Computational notebook: a nanobody against a RelE/ParE family toxin

The target is a type II toxin-antitoxin system RelE/ParE family toxin from an unclassified Erythrobacter; the sequence shown may be one domain of it. Toxins of this family are normally held in check by a partner antitoxin. The binder is a nanobody of 112 residues. Structures and binding effects here are all computed, not measured, and may be wrong.

Target sequence: MRLVVRPSVRRDLALIWTDTANRWGIDQADAYVAAINARFGGIADFPSSYPEYRSKRAAFRKAASGEHLIFYVVTADRVEVVRVLHNRMDVDEMLG
Starting design: EVQLVESGGGLVQAGGSLRLSCVASGIITDDNFMAWYRQPPGNERDWVATIFDRKTYYADSVKGRFTVSRDNAKNTLYLQMNSLEPEDTATYYCWDVDRDIWGQGTLVTVSS

Numbering runs sequentially along each chain. The nanobody sits on a mostly helical face of the target. At one end, target R10 and R11 offer positive charge: binder D98 (CDR3) forms a salt bridge with R11, D100 (CDR3) forms one with R10 and also packs against it, and the backbone of D31 (CDR1) hydrogen-bonds to R11. In the middle, F33 (CDR1) lies against target A14 and L15, and F52 (CDR2) against R11 and L15. At the other end, T50 and Y57 (CDR2) meet target T18, Y57 also reaches N22, and framework W47 covers W17. Each step below mutates the working design, meaning the best one so far.

Step 1. The mutation is D to K at position 100, in CDR3. D100 holds target R10 through a salt bridge and packing. The change is predicted to be harmful, and the working design stays as it is. K100 finds no settled placement in the model. The likely reason is charge: lysine is positive, like the arginine it would face.

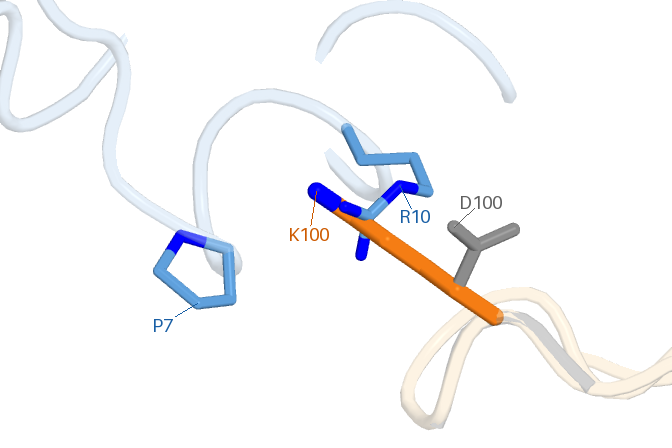
Close-up of D100K, laid onto the earlier pose, with the old side chain gray, the new one orange, and target residues P7 and R10 blue. The close-ups each come from a single predicted structure, whose polar contacts are dashed; the text counts only contacts that most of the models share.

Step 2. F to R at position 33, in CDR1, replaces an aromatic ring that rests on target A14 and L15. Predicted binding is weaker, so the mutation is dropped. R33 has no reliable position in the model. A charged side chain is probably a poor substitute on this nonpolar patch, with target R10 and R11 close by.

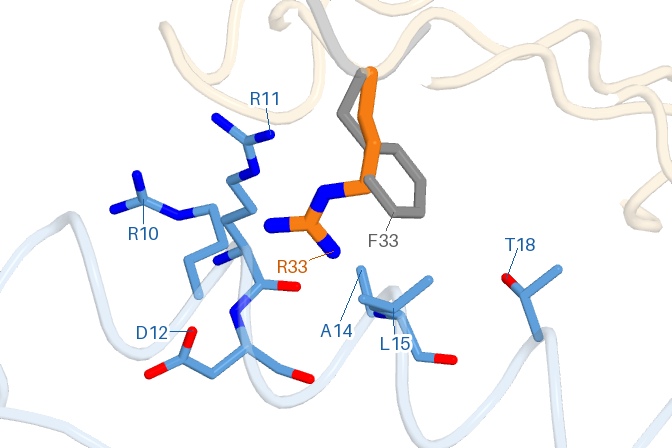
Close-up of F33R, laid onto the earlier pose, with target residues including R11, A14, L15 and T18.

Step 3. Position 100 is mutated again, now D to Y. The aspartate being removed pairs with target R10 and packs on it. The variant ranks worse, and D100 remains. The model gives Y100 no dependable contacts. Tyrosine could in principle lie against an arginine, but it lacks the negative charge, which is probably what is missed.

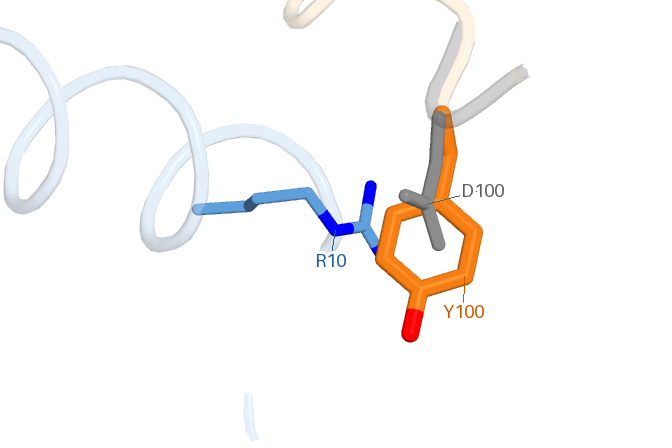
Close-up of D100Y, laid onto the earlier pose, with target residue R10.

Step 4. D to W at position 100 puts a larger aromatic ring where the aspartate meets target R10. By the score this variant is inferior, and the working design is unchanged. W100 is not placed with any confidence. As with tyrosine, the lost negative charge is the simplest explanation.

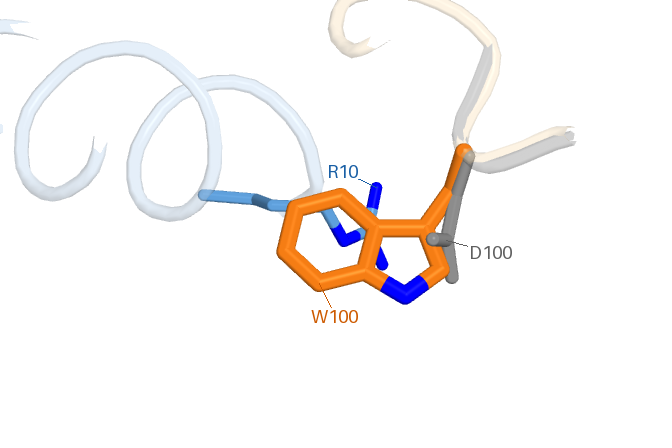
Close-up of D100W, laid onto the earlier pose, with target residue R10.

Step 5. The mutation is D to N at position 98, in CDR3, where the aspartate makes a salt bridge with target R11. It is computed to be unfavorable and is not kept. N98 is close to aspartate in size but neutral, and its contacts cannot be read with confidence. This suggests that the charge, more than the shape, matters here.

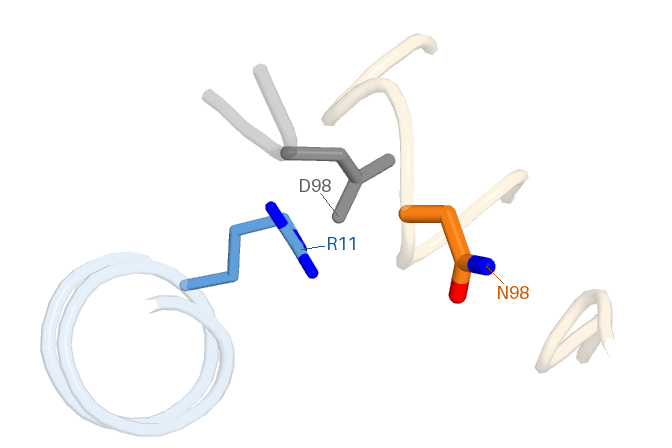
Close-up of D98N, with target residue R11.

Step 6. D to G at position 31, in CDR1, removes a whole side chain. Before the change, the contact here is a hydrogen bond from the D31 backbone to target R11. The mutation is predicted to be harmless, with a rank about level with the working design, which stays. G31 keeps the same backbone hydrogen bond, which probably explains why so little changes.

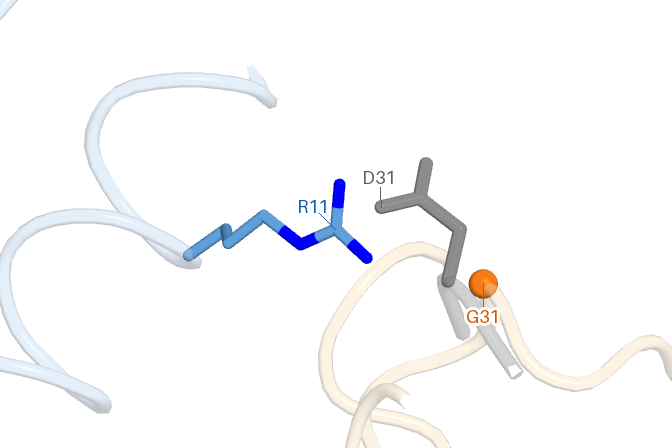
Close-up of D31G, with target residue R11.

Step 7. F to Y at position 52, in CDR2, adds a hydroxyl to a ring that packs on target R11 and L15. Predicted binding is about the same, and F52 is retained. Y52 still lies on L15 but no longer on R11, while binder V97 now packs on R10. The two rings are alike in size and aromaticity, which fits the near-tie.

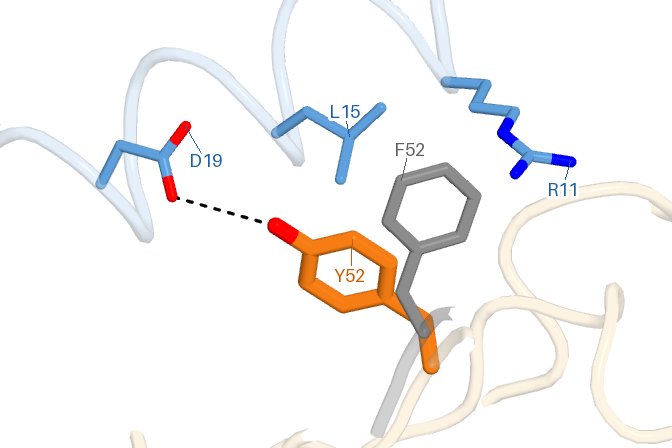
Close-up of F52Y, with target residues R11, L15 and D19.

Step 8. Three mutations come together: F to V at 52, Y to R at 57 and D to N at 98. In the working design F52 packs on target R11 and L15, Y57 on T18 and N22, and D98 pairs with R11. The triple variant ranks worse and is set aside. None of the three new side chains settles into a trustworthy position. D98N is also unfavorable alone in step 5, so it may contribute, but the shares of the other two cannot be separated.

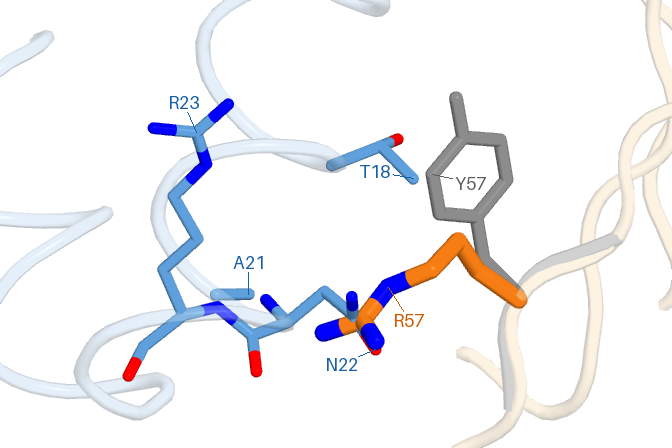
Close-up of Y57R, laid onto the earlier pose, with target residues T18, A21, N22 and R23.

Step 9. Y to D at position 58, in CDR2, changes a residue that only grazes target N22. The outcome is neutral: the variant ranks about the same, and Y58 stays. D58 grazes N22 just as lightly, and V97 picks up packing on target R10. A position with so little contact probably has little to lose.

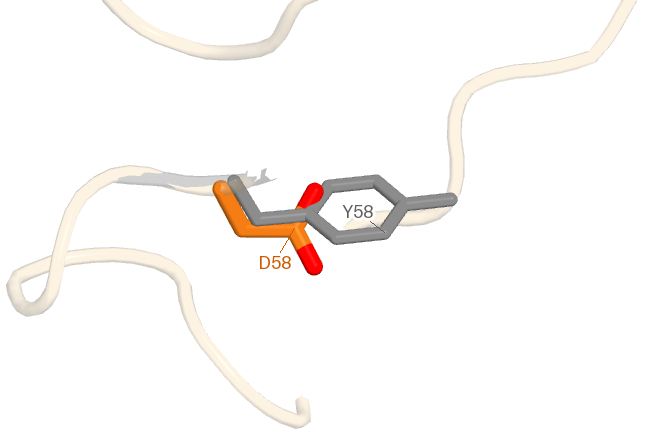
Close-up of Y58D, where no target residue is close enough to be drawn.

Step 10. T to S at position 50, in CDR2, trims one methyl group from a side chain that packs on target T18. Predicted binding is far stronger, and S50 enters the working design. S50 itself touches T18 only lightly. Around it, F33 now reaches T18, W47 reaches N22 and Y57 reaches D19, while D100 loses its packing and salt bridge with R10. The smaller residue may let its neighbors settle closer, but the contacts do not fully explain so large a gain.

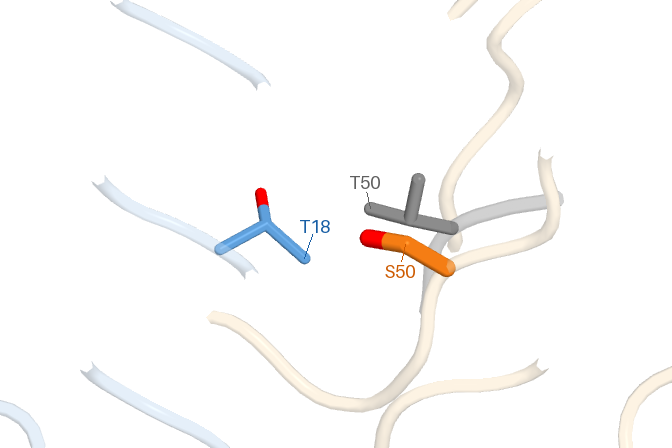
Close-up of T50S, with target residue T18.

Step 11. Three mutations are made at once: S back to T at 50, R to G at 54 (CDR2) and V to A at 97 (CDR3). S50 touches target T18 lightly, R54 has no steady contact, and V97 just meets A14. The combination is far inferior by the score, and the working design keeps S50, R54 and V97. T50 packs on T18 again, G54 still contacts nothing steadily, and A97 lightly meets R10 and A14. F33 gains R11 but loses T18, W47 loses A21 and N22, and W95 and D100 gain packing on A14 and R10. The shrunken W47 contact may matter, though no single mutation can be blamed.

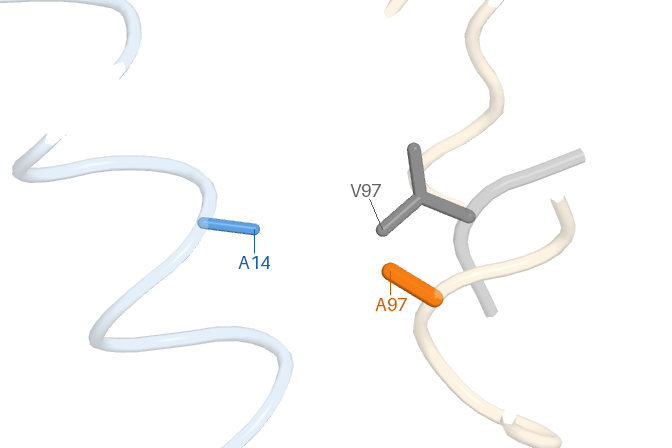
Close-up of V97A, with target residue A14.

Step 12. V to L at position 97 lengthens a nonpolar side chain that barely meets target A14. This single mutation is predicted to be helpful, and L97 joins the working design. L97 packs on R11, and its backbone hydrogen-bonds to R10. The salt bridge between D100 and R10 also returns. The extra bulk probably gives this part of CDR3 a firmer hold.

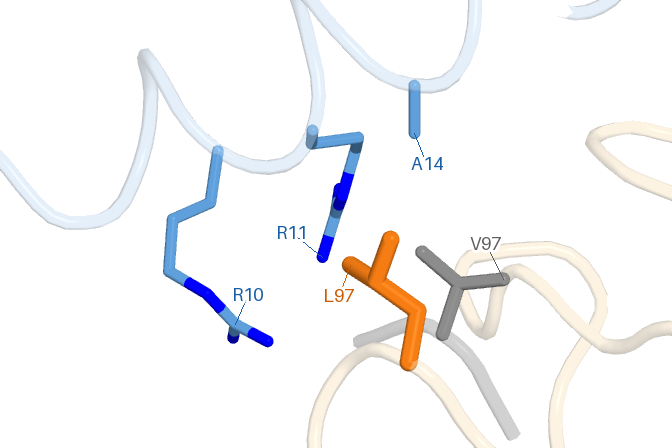
Close-up of V97L, with target residues R10, R11 and A14.

Step 13. L to W at position 97 goes larger still, replacing the leucine that packs on target R11 and whose backbone bonds to R10. The variant ranks far worse, so L97 stays. W97 has no convincing placement. The ring is perhaps simply too big for the space that leucine fills.

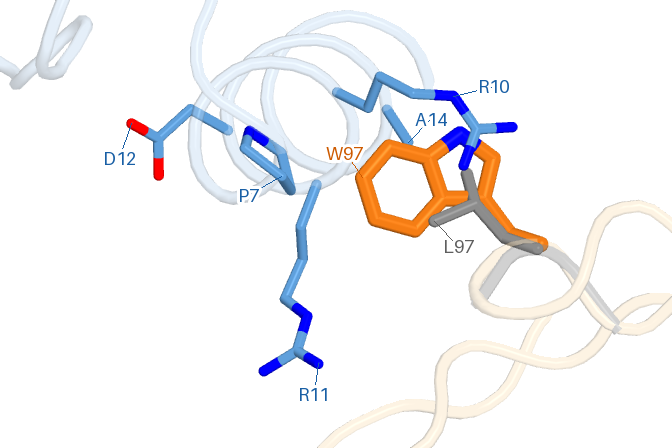
Close-up of L97W, laid onto the earlier pose, with target residues including R10, R11 and A14.

Step 14. D to F at position 98 swaps the partner of target R11 for an uncharged aromatic ring. Predicted binding is much weaker, and D98 is kept. F98 is left without a reliable pose. It cannot form the salt bridge, in line with the result for asparagine here.

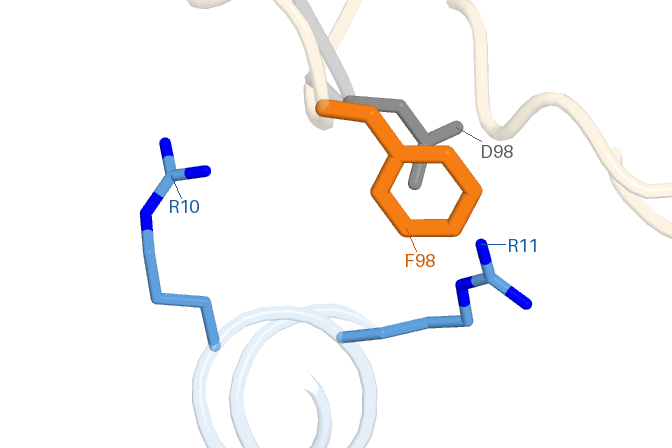
Close-up of D98F, laid onto the earlier pose, with target residues R10 and R11.

Step 15. The next variant combines F to Q at 33, S to T at 50 and L to N at 97. F33 packs on target A14, L15 and T18, S50 lightly touches T18, and L97 holds R10 and R11. Together the changes are computed to be highly unfavorable, and all three are dropped. None of the new residues is confidently placed. Two nonpolar side chains become polar at once, a plausible cause, but the effects cannot be divided.

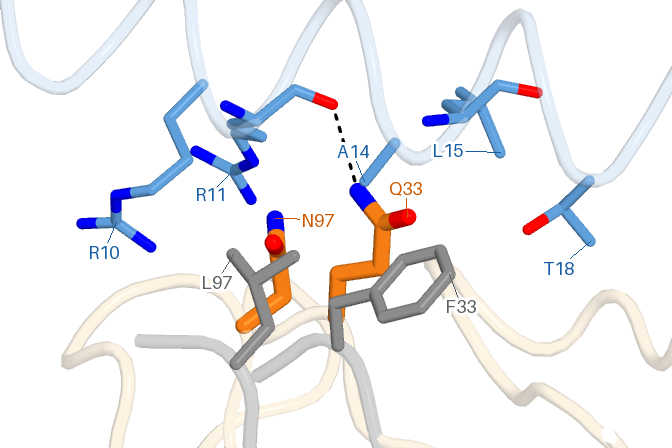
Close-up of F33Q and L97N, with target residues R10, R11, A14, L15 and T18.

Step 16. D to N at position 100 removes the charge that pairs with target R10 while nearly preserving size. The result is far worse by rank, and the aspartate stays. N100 shows no dependable contact. With shape so similar, loss of the negative charge is the likeliest reason.

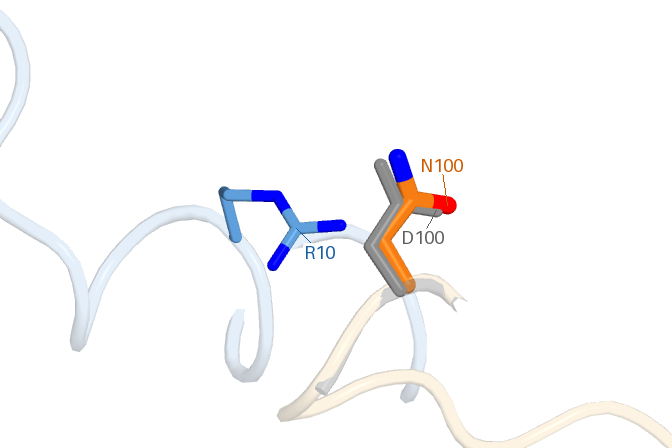
Close-up of D100N, laid onto the earlier pose, with target residue R10.

Step 17. T to S at 29 (CDR1), S to T at 50 and L to P at 97 are tried together. T29 has no steady contact, S50 touches target T18 lightly, and L97 packs on R11 with a backbone bond to R10. The set is predicted to be harmful, and the working design stands. Yet P97 keeps the backbone bond and packs on R10 and A14, T50 packs on T18, W95 gains A14, and D98 adds a backbone bond to R10 and packing on R11. Against this, W47 loses A21 and I26, and Y57 loses D19. The contacts give no clear explanation.

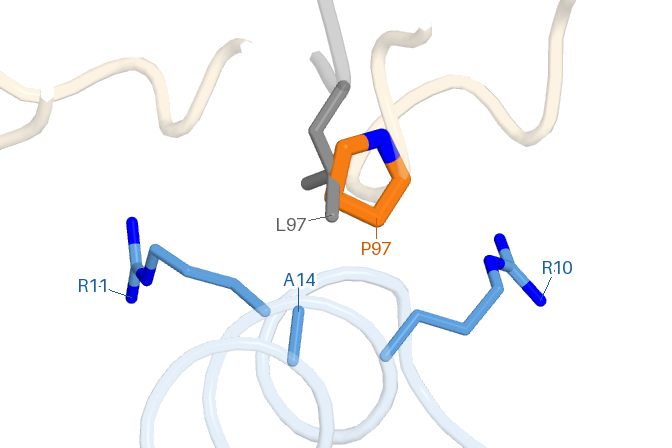
Close-up of L97P, with target residues R10, R11 and A14.

Step 18. Three mutations arrive together: F to I at 33, S to T at 50 and F to H at 52. F33 packs on target A14, L15 and T18, S50 grazes T18, and F52 packs on R11 and L15. The combination ranks better and becomes the working design. I33 packs on R11 and L15, T50 packs on T18, and H52 stays on L15 while adding a hydrogen bond to R11. Elsewhere, D31 gains a salt bridge with R11, and L97 reaches A14. The added polar contacts to R11 may help, but the gain belongs to the set.

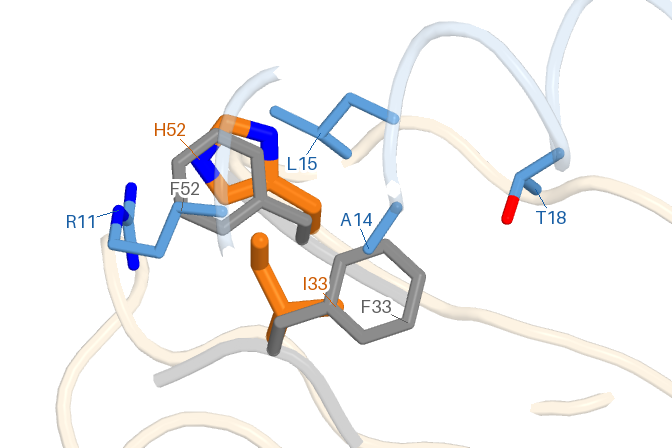
Close-up of F33I and F52H, with target residues R11, A14, L15 and T18.

This last working design is the best overall, and its predicted binding is far stronger than that of the start. It differs from the start by F33I, F52H and V97L; position 50 is threonine again.

Final design: EVQLVESGGGLVQAGGSLRLSCVASGIITDDNIMAWYRQPPGNERDWVATIHDRKTYYADSVKGRFTVSRDNAKNTLYLQMNSLEPEDTATYYCWDLDRDIWGQGTLVTVSS

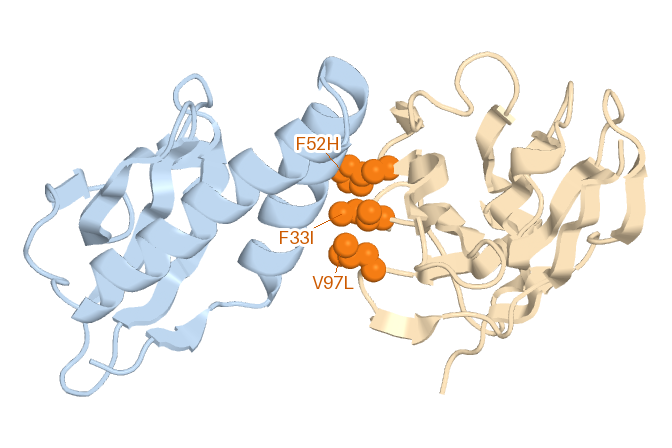
The whole final complex, with the target pale blue, the binder pale orange, and the side chains that differ from the start as orange spheres.

What this target wants from a binder, as far as the predictions favor anything, begins with negative charge for its two arginines. Position 98 should stay aspartate to pair with target R11, and position 100 should stay aspartate to pair with R10. Neutral replacements rank worse at both positions, and so does lysine at 100. Position 31 is more tolerant, since its backbone bond to R11 survives a change to glycine.

Next to the arginines, position 97 favors a mid-sized nonpolar side chain: leucine beats valine, and tryptophan is far worse. Alanine, asparagine and proline also appear in losing variants, but only alongside other mutations. Position 33 favors a nonpolar residue over L15. Phenylalanine and isoleucine both serve in working designs, while arginine is unfavorable alone and glutamine fails within a set. Position 52 accepts phenylalanine or tyrosine about equally, and histidine is part of the best combination.

At the far end, W47 spreads over W17, T18, A21, N22 and I26 in the final model, and Y57 covers T18, D19 and N22. Tryptophan at 47 is never varied, and Y57 is changed only within a losing set, so keeping both is the cautious choice. The side chain of K63 also hydrogen-bonds to the backbone of N22, though it too is untested. Position 50 suits a small hydroxyl residue, but whether serine or threonine is better seems to depend on its neighbors. Above all, avoid giving up the acidic residues that face R10 and R11, or placing positive charge beside them.